Nanobody substitutions against a Prevotellaceae acyltransferase

The target is an acyltransferase from Prevotellaceae, possibly a single domain of it.

Target sequence: MRLIGIKIGKNAHIGANVTITMNCVLLTHYLTPHKDGNLTYDTGKLTIGNDVFIGANSVIATPVTIGDNVVIAAGSVVTRNIPSNCLVGGVPARVLRNFVVDK

Starting nanobody, numbered sequentially along the chain: QVQLQESGGGLVQAGGSLRLSCAASGRTSSLYIMGWFRQAPGKEREFVAAVNLRSGKRYYADSVKGRFTISRDNAKNTVFLQMNSLKPEDTAVYYCAGSRLPMPGLLEGKVDYWGKGTQVTVSS

The predicted pose of the binder on its target:
């Protein structure tokens, strides 16, 4: 069973100033097992805000919402929504630092 | 190549103010973000503040919020760190840092150019 379905389009919204570096995988699809043994291939919505940096070899492993002013450290696996104004990292990714952002 | 040169460090009484400058020279058009890190003896180097040179957006560590202000002089590729209400725990070597990558804030591992550092000492 393959869980990686990379599709950018109406199932993904990506804001301004988003940098996605090498070898990143962004999933907008997932498999749903049912009690009768069947699988369905379902679609969620991936939302990435403004001013986001996704470090190399990172995986967005399920459709999530990522806020504004976010850094995803290299080699991270994102499994949950990420709030604005933070650095996340790890497998699974966790908030490592918050930023105070000023205009 | 880019060279970063800090100035403005020194000794100051608690509650006082100090202004650091960092001048970038060389191939400065490659810089997207500049900022400051600091390192106290026996501690890890920590992020202080950064400014995106394209958008002007500014980022601060929680520990300096409301006391420090980062700014820039667009004409000369110089950034400044205004440090007010200084405390003894602000004592550290302050390093200017620059990166060619557009990112919120500045990650130590993604810094392309470091300055030599300038000592700031806050006495009680």
């Amino acid at each position: 069973m393959r869980l990686i379905g990379i599709k950018i389009g109406k199932n993904a919204h990506i804001g301004a100033n988003v940098t996605i570096t090498m070898n990143c995988v962004l999933l907008t699809h997932y498999l749903t097992p049912h009690k009768d043994g069947n699988l369905t291939y379902d679609t969620g919505k991936l939302t990435i805000g403004n001013d986001v940096f996704i470090g190399a070899n990172s995986v967005i492993a399920t459709p999530v919402t990522i806020g504004d002013n976010v850094v995803i450290a290299a080699g991270s696996v994102v499994t949950r929504n990420i709030p604005s104004n933070c650095l996340v990292g790890g497998v699974p990714a966790r908030v490592l630092r918050n930023f105070v952002v000023d205009k | 190549q880019v060279q970063l040169q800090e100035s403005g460090g020194g000794l100051v009484q608690a509650g006082g103010s100090l202004r650091l400058s960092c001048a970038a020279s060389g191939r400065t058009s490659s810089l997207y973000i500049m900022g400051w890190f600091r390192q106290a003896p026996g501690k890890e180097r920590e992020f202080v503040a950064a400014v995106n040179l394209r958008s002007g957006k500014r980022y601060y560590a929680d520990s300096v919020k409301g006391r420090f202000t980062i700014s820039r002089d667009n004409a000369k590729n110089t950034v400044f760190l205004q440090m007010n209400s200084l405390k003894p725990e602000d004592t550290a070597v302050y390093y200017c840092a620059g990166s060619r990558l557009p990112m919120p804030g500045l990650l130590e591992g993604k810094v392309d150019y470091w300055g030599k550092g300038t000592q700031v000492t806050v006495s009680s």

All structures and binding outcomes here are computational predictions, and none has been measured.

The first variant is R54K+K110E+D112N, and the modelled interface improves. In the binder's CDR3, K110 has no lasting target contact, whereas E110 rests against target F53. Positions 54 in CDR2 and 112 in CDR3 have no stable partner before or after, and binder R58 loses a hydrogen bond to the backbone of target K103. The F53 contact may help, but the three effects cannot be separated. This variant becomes the template, the running best on which further substitutions are made.

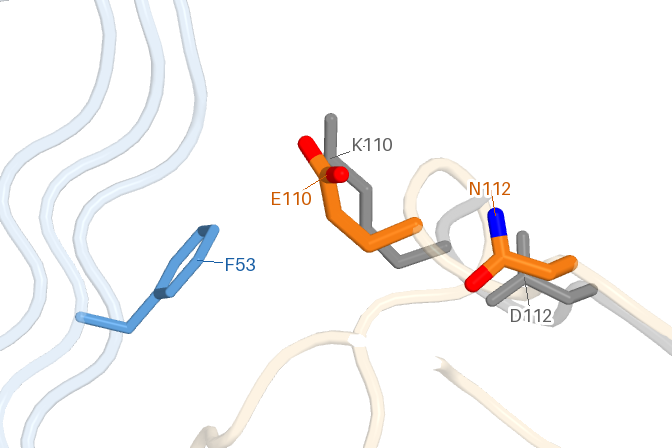
K110E and D112N are shown with target F53, with old side chains gray, new ones orange and target residues blue. The close-ups each come from a single predicted structure, whose polar contacts are dashed; the text goes by what most predictions agree on, which may be fewer bonds.

M103D is predicted to weaken binding greatly. In the template, M103 of CDR3 lies against target F53; with aspartate, the binder cannot be placed reliably. A short, charged side chain is probably a poor replacement for a flexible, nonpolar one beside this aromatic ring. M103 stays.

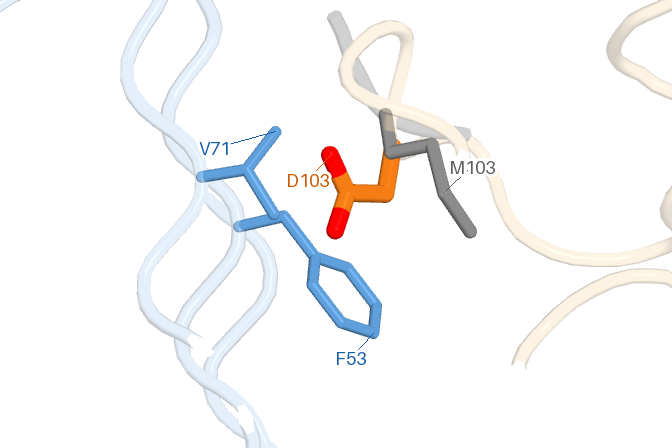
M103D is overlaid on the template's pose beside target F53 and V71.

With I33D, the modelled interface improves. Neither residue at this CDR1 position touches the target consistently, although binder P102 gains a contact with target R2. The effect may be indirect, since local contacts do not explain it. D33 joins the template.

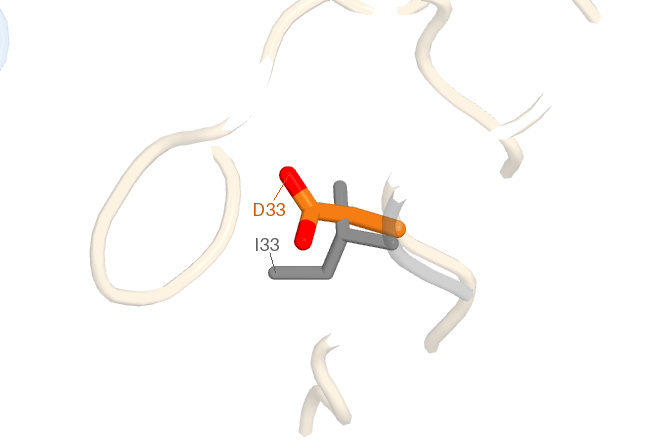
I33D is shown with no target residue near enough to draw.

E110S makes the modelled interface deteriorate sharply. Serine loses the glutamate's contact with target F53, and binder P102 parts from target R2. This single substitution shows that position 110 matters, perhaps through glutamate's reach. Length alone is unlikely to suffice, because the original lysine also lacks the contact. The template keeps E110.

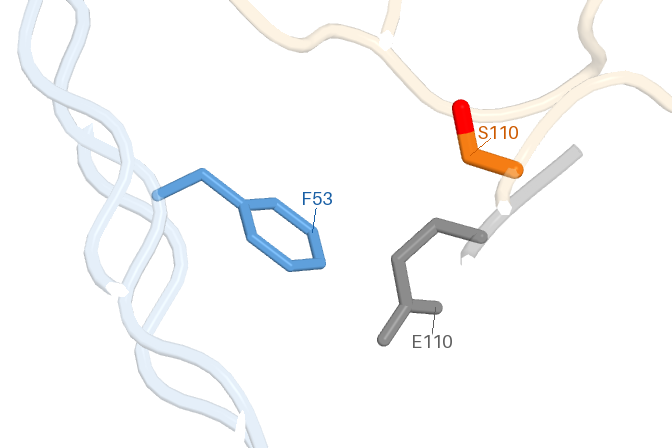
E110S is shown beside target F53.

L107Y is predicted to strengthen binding. At this CDR3 position, leucine and tyrosine both sit on target V71, A73 and L87. The ring may fit this nonpolar patch better, though the unchanged partners leave the reason open. Y107 is carried forward.

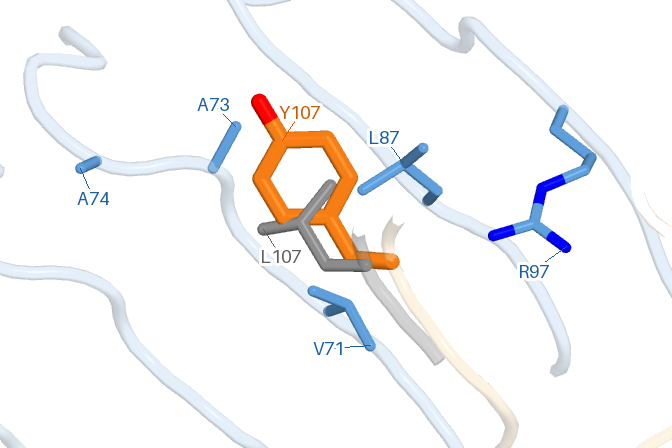
L107Y is shown among target V71, A73, A74, L87 and R97.

S55G leaves predicted binding about the same. S55 in CDR2 only grazes target K103, and glycine makes no lasting contact, so the serine side chain seems to contribute little. The template is unchanged.

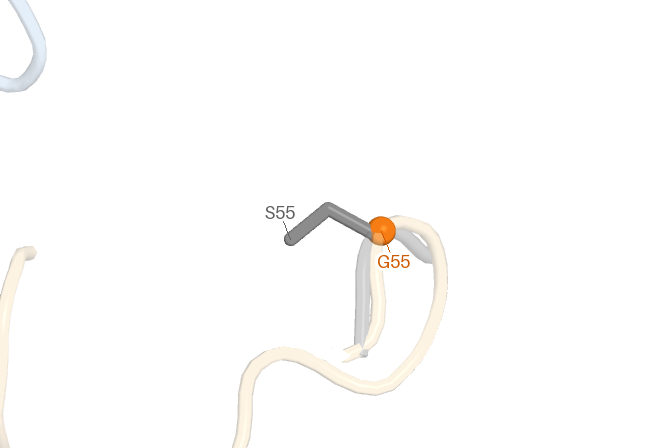
S55G appears in close-up, with no target residue within drawing range.

With Y107A, the modelled interface holds roughly level. Alanine still touches target L87 but gives up V71 and A73, and binder R58 loses the salt bridge it makes with target D102 in the template. The contacts do not explain why these losses cost so little, but a large ring appears dispensable here. Y107 remains.

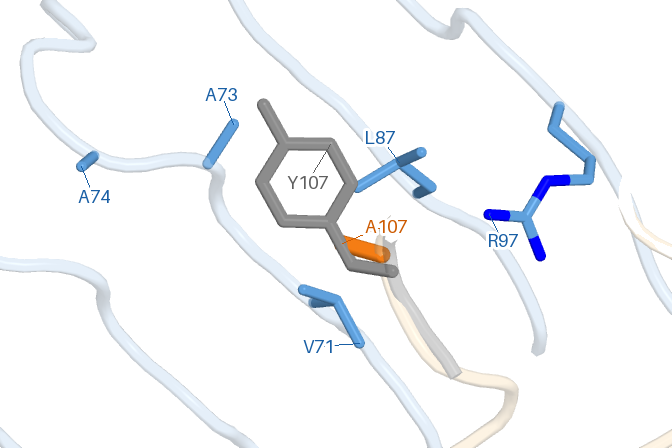
Y107A is shown with target V71, A73, A74, L87 and R97.

Y107T is predicted to weaken binding severely. Where tyrosine covers target V71, A73 and L87, threonine yields no dependable arrangement of the complex. Since alanine is tolerated, lost bulk is an unlikely cause. Threonine's branching or its hydroxyl close to the backbone may suit the loop or the nonpolar patch poorly. The variant is dropped.

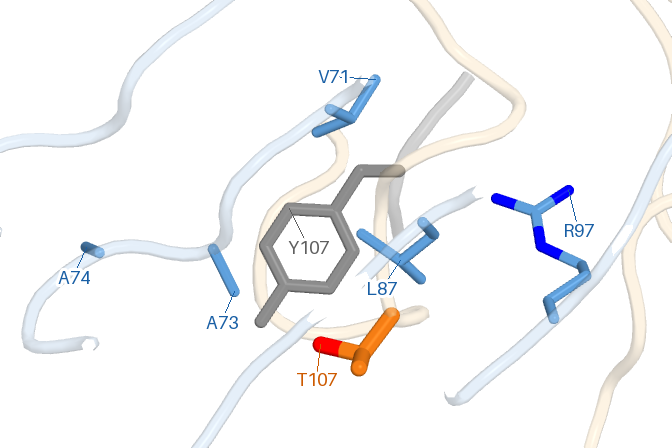
Y107T is superimposed on the template's pose near target V71, A73, A74, L87 and R97.

The modelled interface deteriorates with R58H. R58 in CDR2 holds target D102 through both a hydrogen bond between backbones and a salt bridge. Histidine keeps the backbone bond and still touches D102, but the salt bridge goes, as does the contact of binder K57 with target V101. Being shorter and mostly neutral, histidine probably complements the carboxylate less well. R58 is retained.

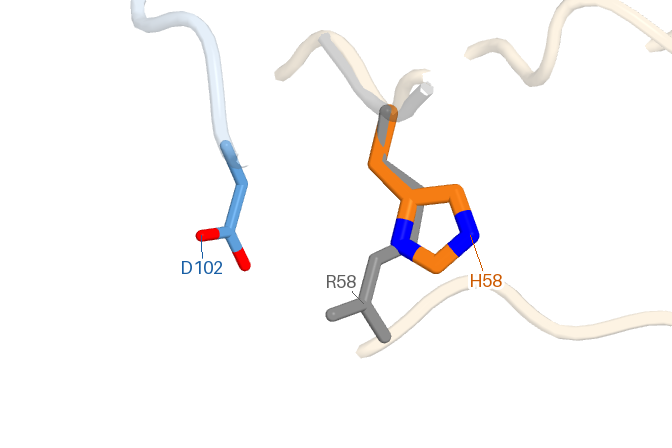
R58H is shown next to target D102.

K57I+Y59L, both in CDR2, is predicted to weaken binding by a wide margin. K57 forms a salt bridge with target D51, hydrogen-bonds to N69 and leans on V101; isoleucine trades all this for a contact with target K103. At binder position 59, leucine keeps target F99 and V101 but loses N69. The missing polar interactions of lysine are a plausible cause, although either substitution could contribute. Neither is kept.

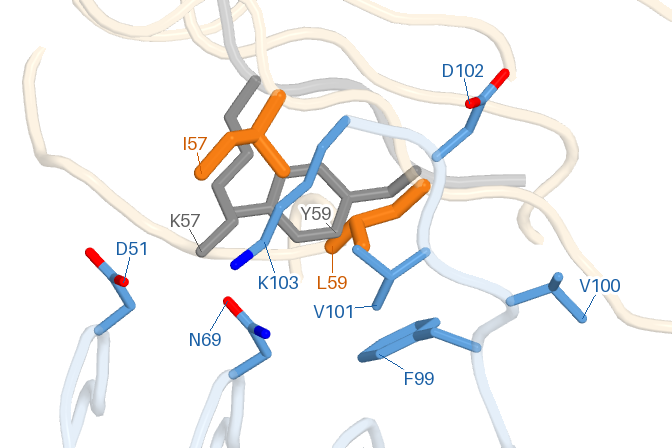
K57I+Y59L is shown with target D51, N69 and the stretch from F99 to K103.

For Y59M, the modelled interface deteriorates. Methionine meets the same target residues as tyrosine, namely N69, F99 and V101, so the partners alone do not account for the result. A flat, rigid ring may fill this space better than a flexible chain. Y59 stays.

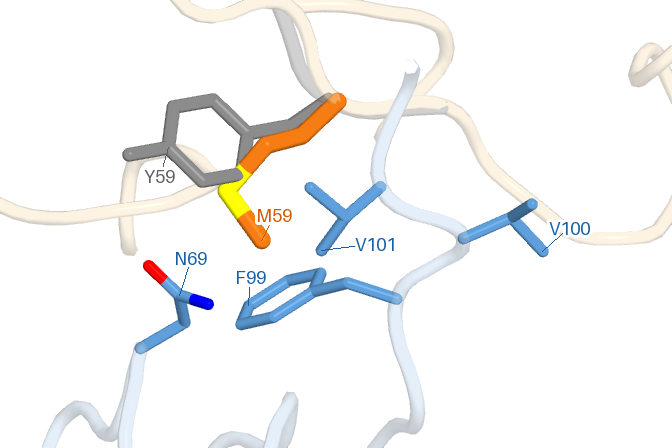
Y59M is shown beside target N69, F99, V100 and V101.

R58Y is predicted to weaken binding. The backbone hydrogen bond to target D102 survives, but the salt bridge does not. Binder K57 also loses touch with target V101, and binder Y60 with target D102. As with histidine, an aromatic ring seems unable to stand in for arginine's positive charge. The template keeps R58.

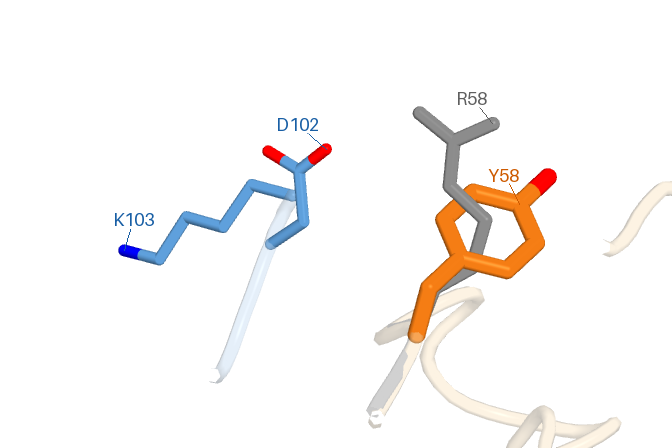
R58Y is shown with target D102 and K103.

With Y107D, the modelled interface deteriorates greatly. Tyrosine's contacts with target V71, A73 and L87 give way to a complex too uncertain to interpret. Burying a carboxylate on nonpolar side chains is costly, and together with threonine this suggests that short polar residues are unsuitable here. Y107 is retained.

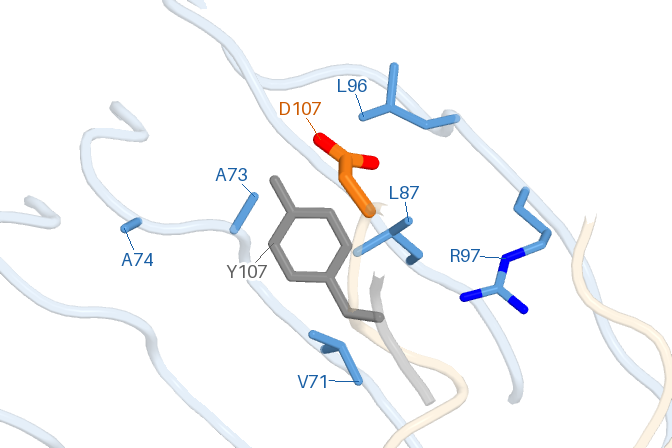
Y107D is overlaid on the template's pose among target V71, A73, A74, L87, L96 and R97.

Y32A+G105A is predicted to strengthen binding. Position 32 in CDR1 has no persistent target contact in either form. In CDR3, A105 reaches target F99 where glycine has no stable partner, while binder Y59 loses its contact with target N69. The added methyl may fill a small gap or stiffen the loop, but its share of the gain is not isolated. Both substitutions enter the template.

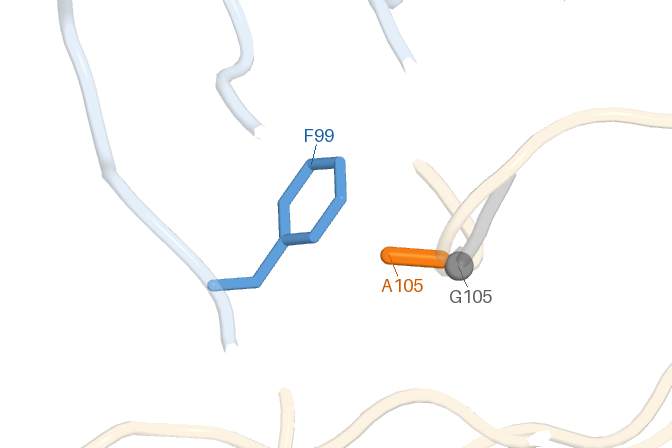
G105A is shown beside target F99.

Under K57P+L101R+E110D, the modelled interface deteriorates sharply. In the template, K57 engages target D51, N69 and V101, while L101 and E110 of CDR3 touch target F53. The variant has no trustworthy placement. Proline removes a charge and constrains the backbone, arginine puts a charge at a nonpolar contact, and aspartate shortens the reach of position 110. Any of these could be responsible, and none is adopted.

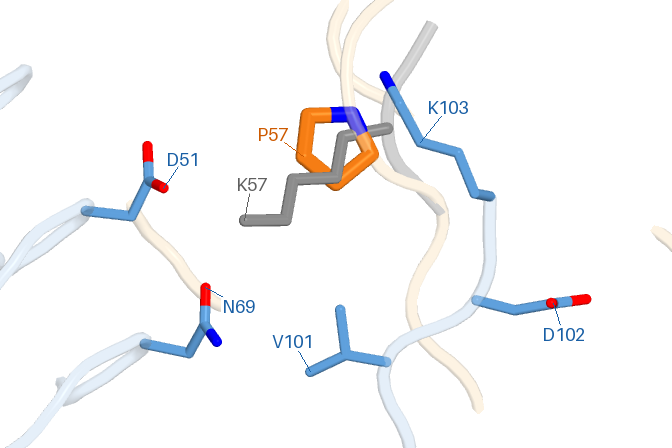
K57P is superimposed on the template's pose near target D51, N69, V101, D102 and K103.

R58D is predicted to weaken binding greatly. Aspartate keeps the backbone pairing with target D102 and still touches it, but loses the salt bridge and the hydrogen bond to the target K103 backbone that arginine makes in this template. Binder Y59 regains target N69. Repulsion between carboxylates would explain a larger penalty than with histidine or tyrosine. R58 stays.

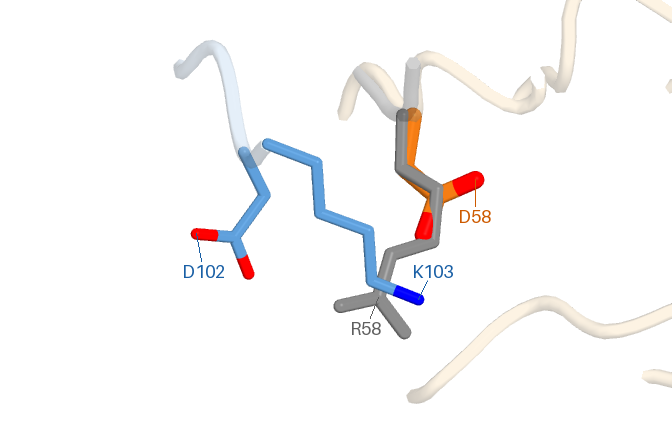
R58D is shown next to target D102 and K103.

M103I leaves the modelled interface about as good as before. Isoleucine keeps methionine's contact with target F53 and adds V71. Binder Y59 picks up target N69, while binder P104 loses target V70. Set beside M103D, this suggests that nonpolar character matters more here than exact shape. The template keeps M103.

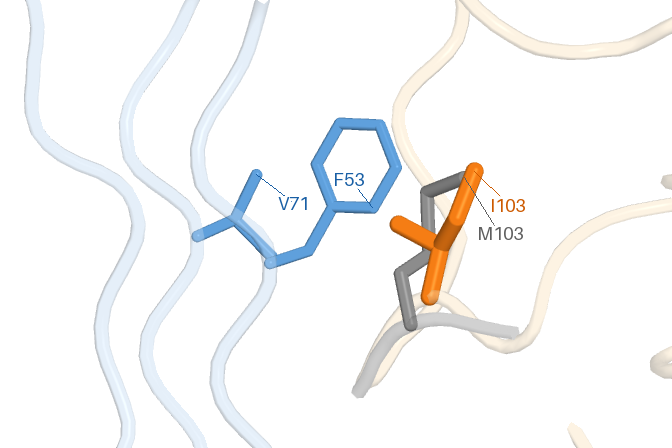
M103I is shown with target F53 and V71.

The best design overall is Y32A+I33D+R54K+G105A+L107Y+K110E+D112N. Its interface is modelled with confidence, and it is predicted to bind far better than the starting nanobody.

Final sequence: QVQLQESGGGLVQAGGSLRLSCAASGRTSSLADMGWFRQAPGKEREFVAAVNLKSGKRYYADSVKGRFTISRDNAKNTVFLQMNSLKPEDTAVYYCAGSRLPMPALYEGEVNYWGKGTQVTVSS

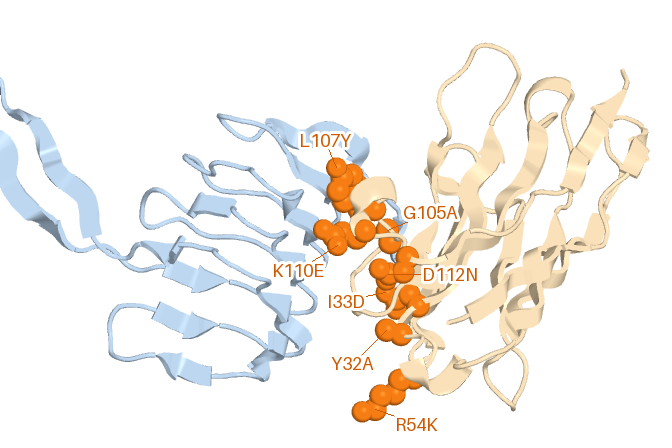
The whole final complex is shown with the target pale blue, the binder pale orange and side chains that differ from the start as orange spheres.

The predictions favor a binder that meets this target with positive charges in CDR2 and largely nonpolar contacts in CDR3. Binder R58 pairs with target D102, and binder K57 with target D51 and N69, though K57 is only ever changed alongside other residues. Tyrosine is preferred to methionine at binder position 59, against target F99 and V101. The backbones of binder R58 and Y60 hydrogen-bond to target D102 and V100 respectively, and framework K65 also rests on that valine.

In CDR3, the favored arrangement places L101, E110 and methionine or isoleucine at 103 around target F53. Binder P104 lies across target D51, N69, V70, V71 and F99, with binder A105 also on F99. At binder position 107, tyrosine suits the target's V71, A73 and L87 patch, and alanine does about as well. D33 in CDR1 is favored without a steady contact. The predictions argue against replacing binder R58, especially with an acid, shortening E110 to serine, and placing aspartate at 103 or either aspartate or threonine at 107.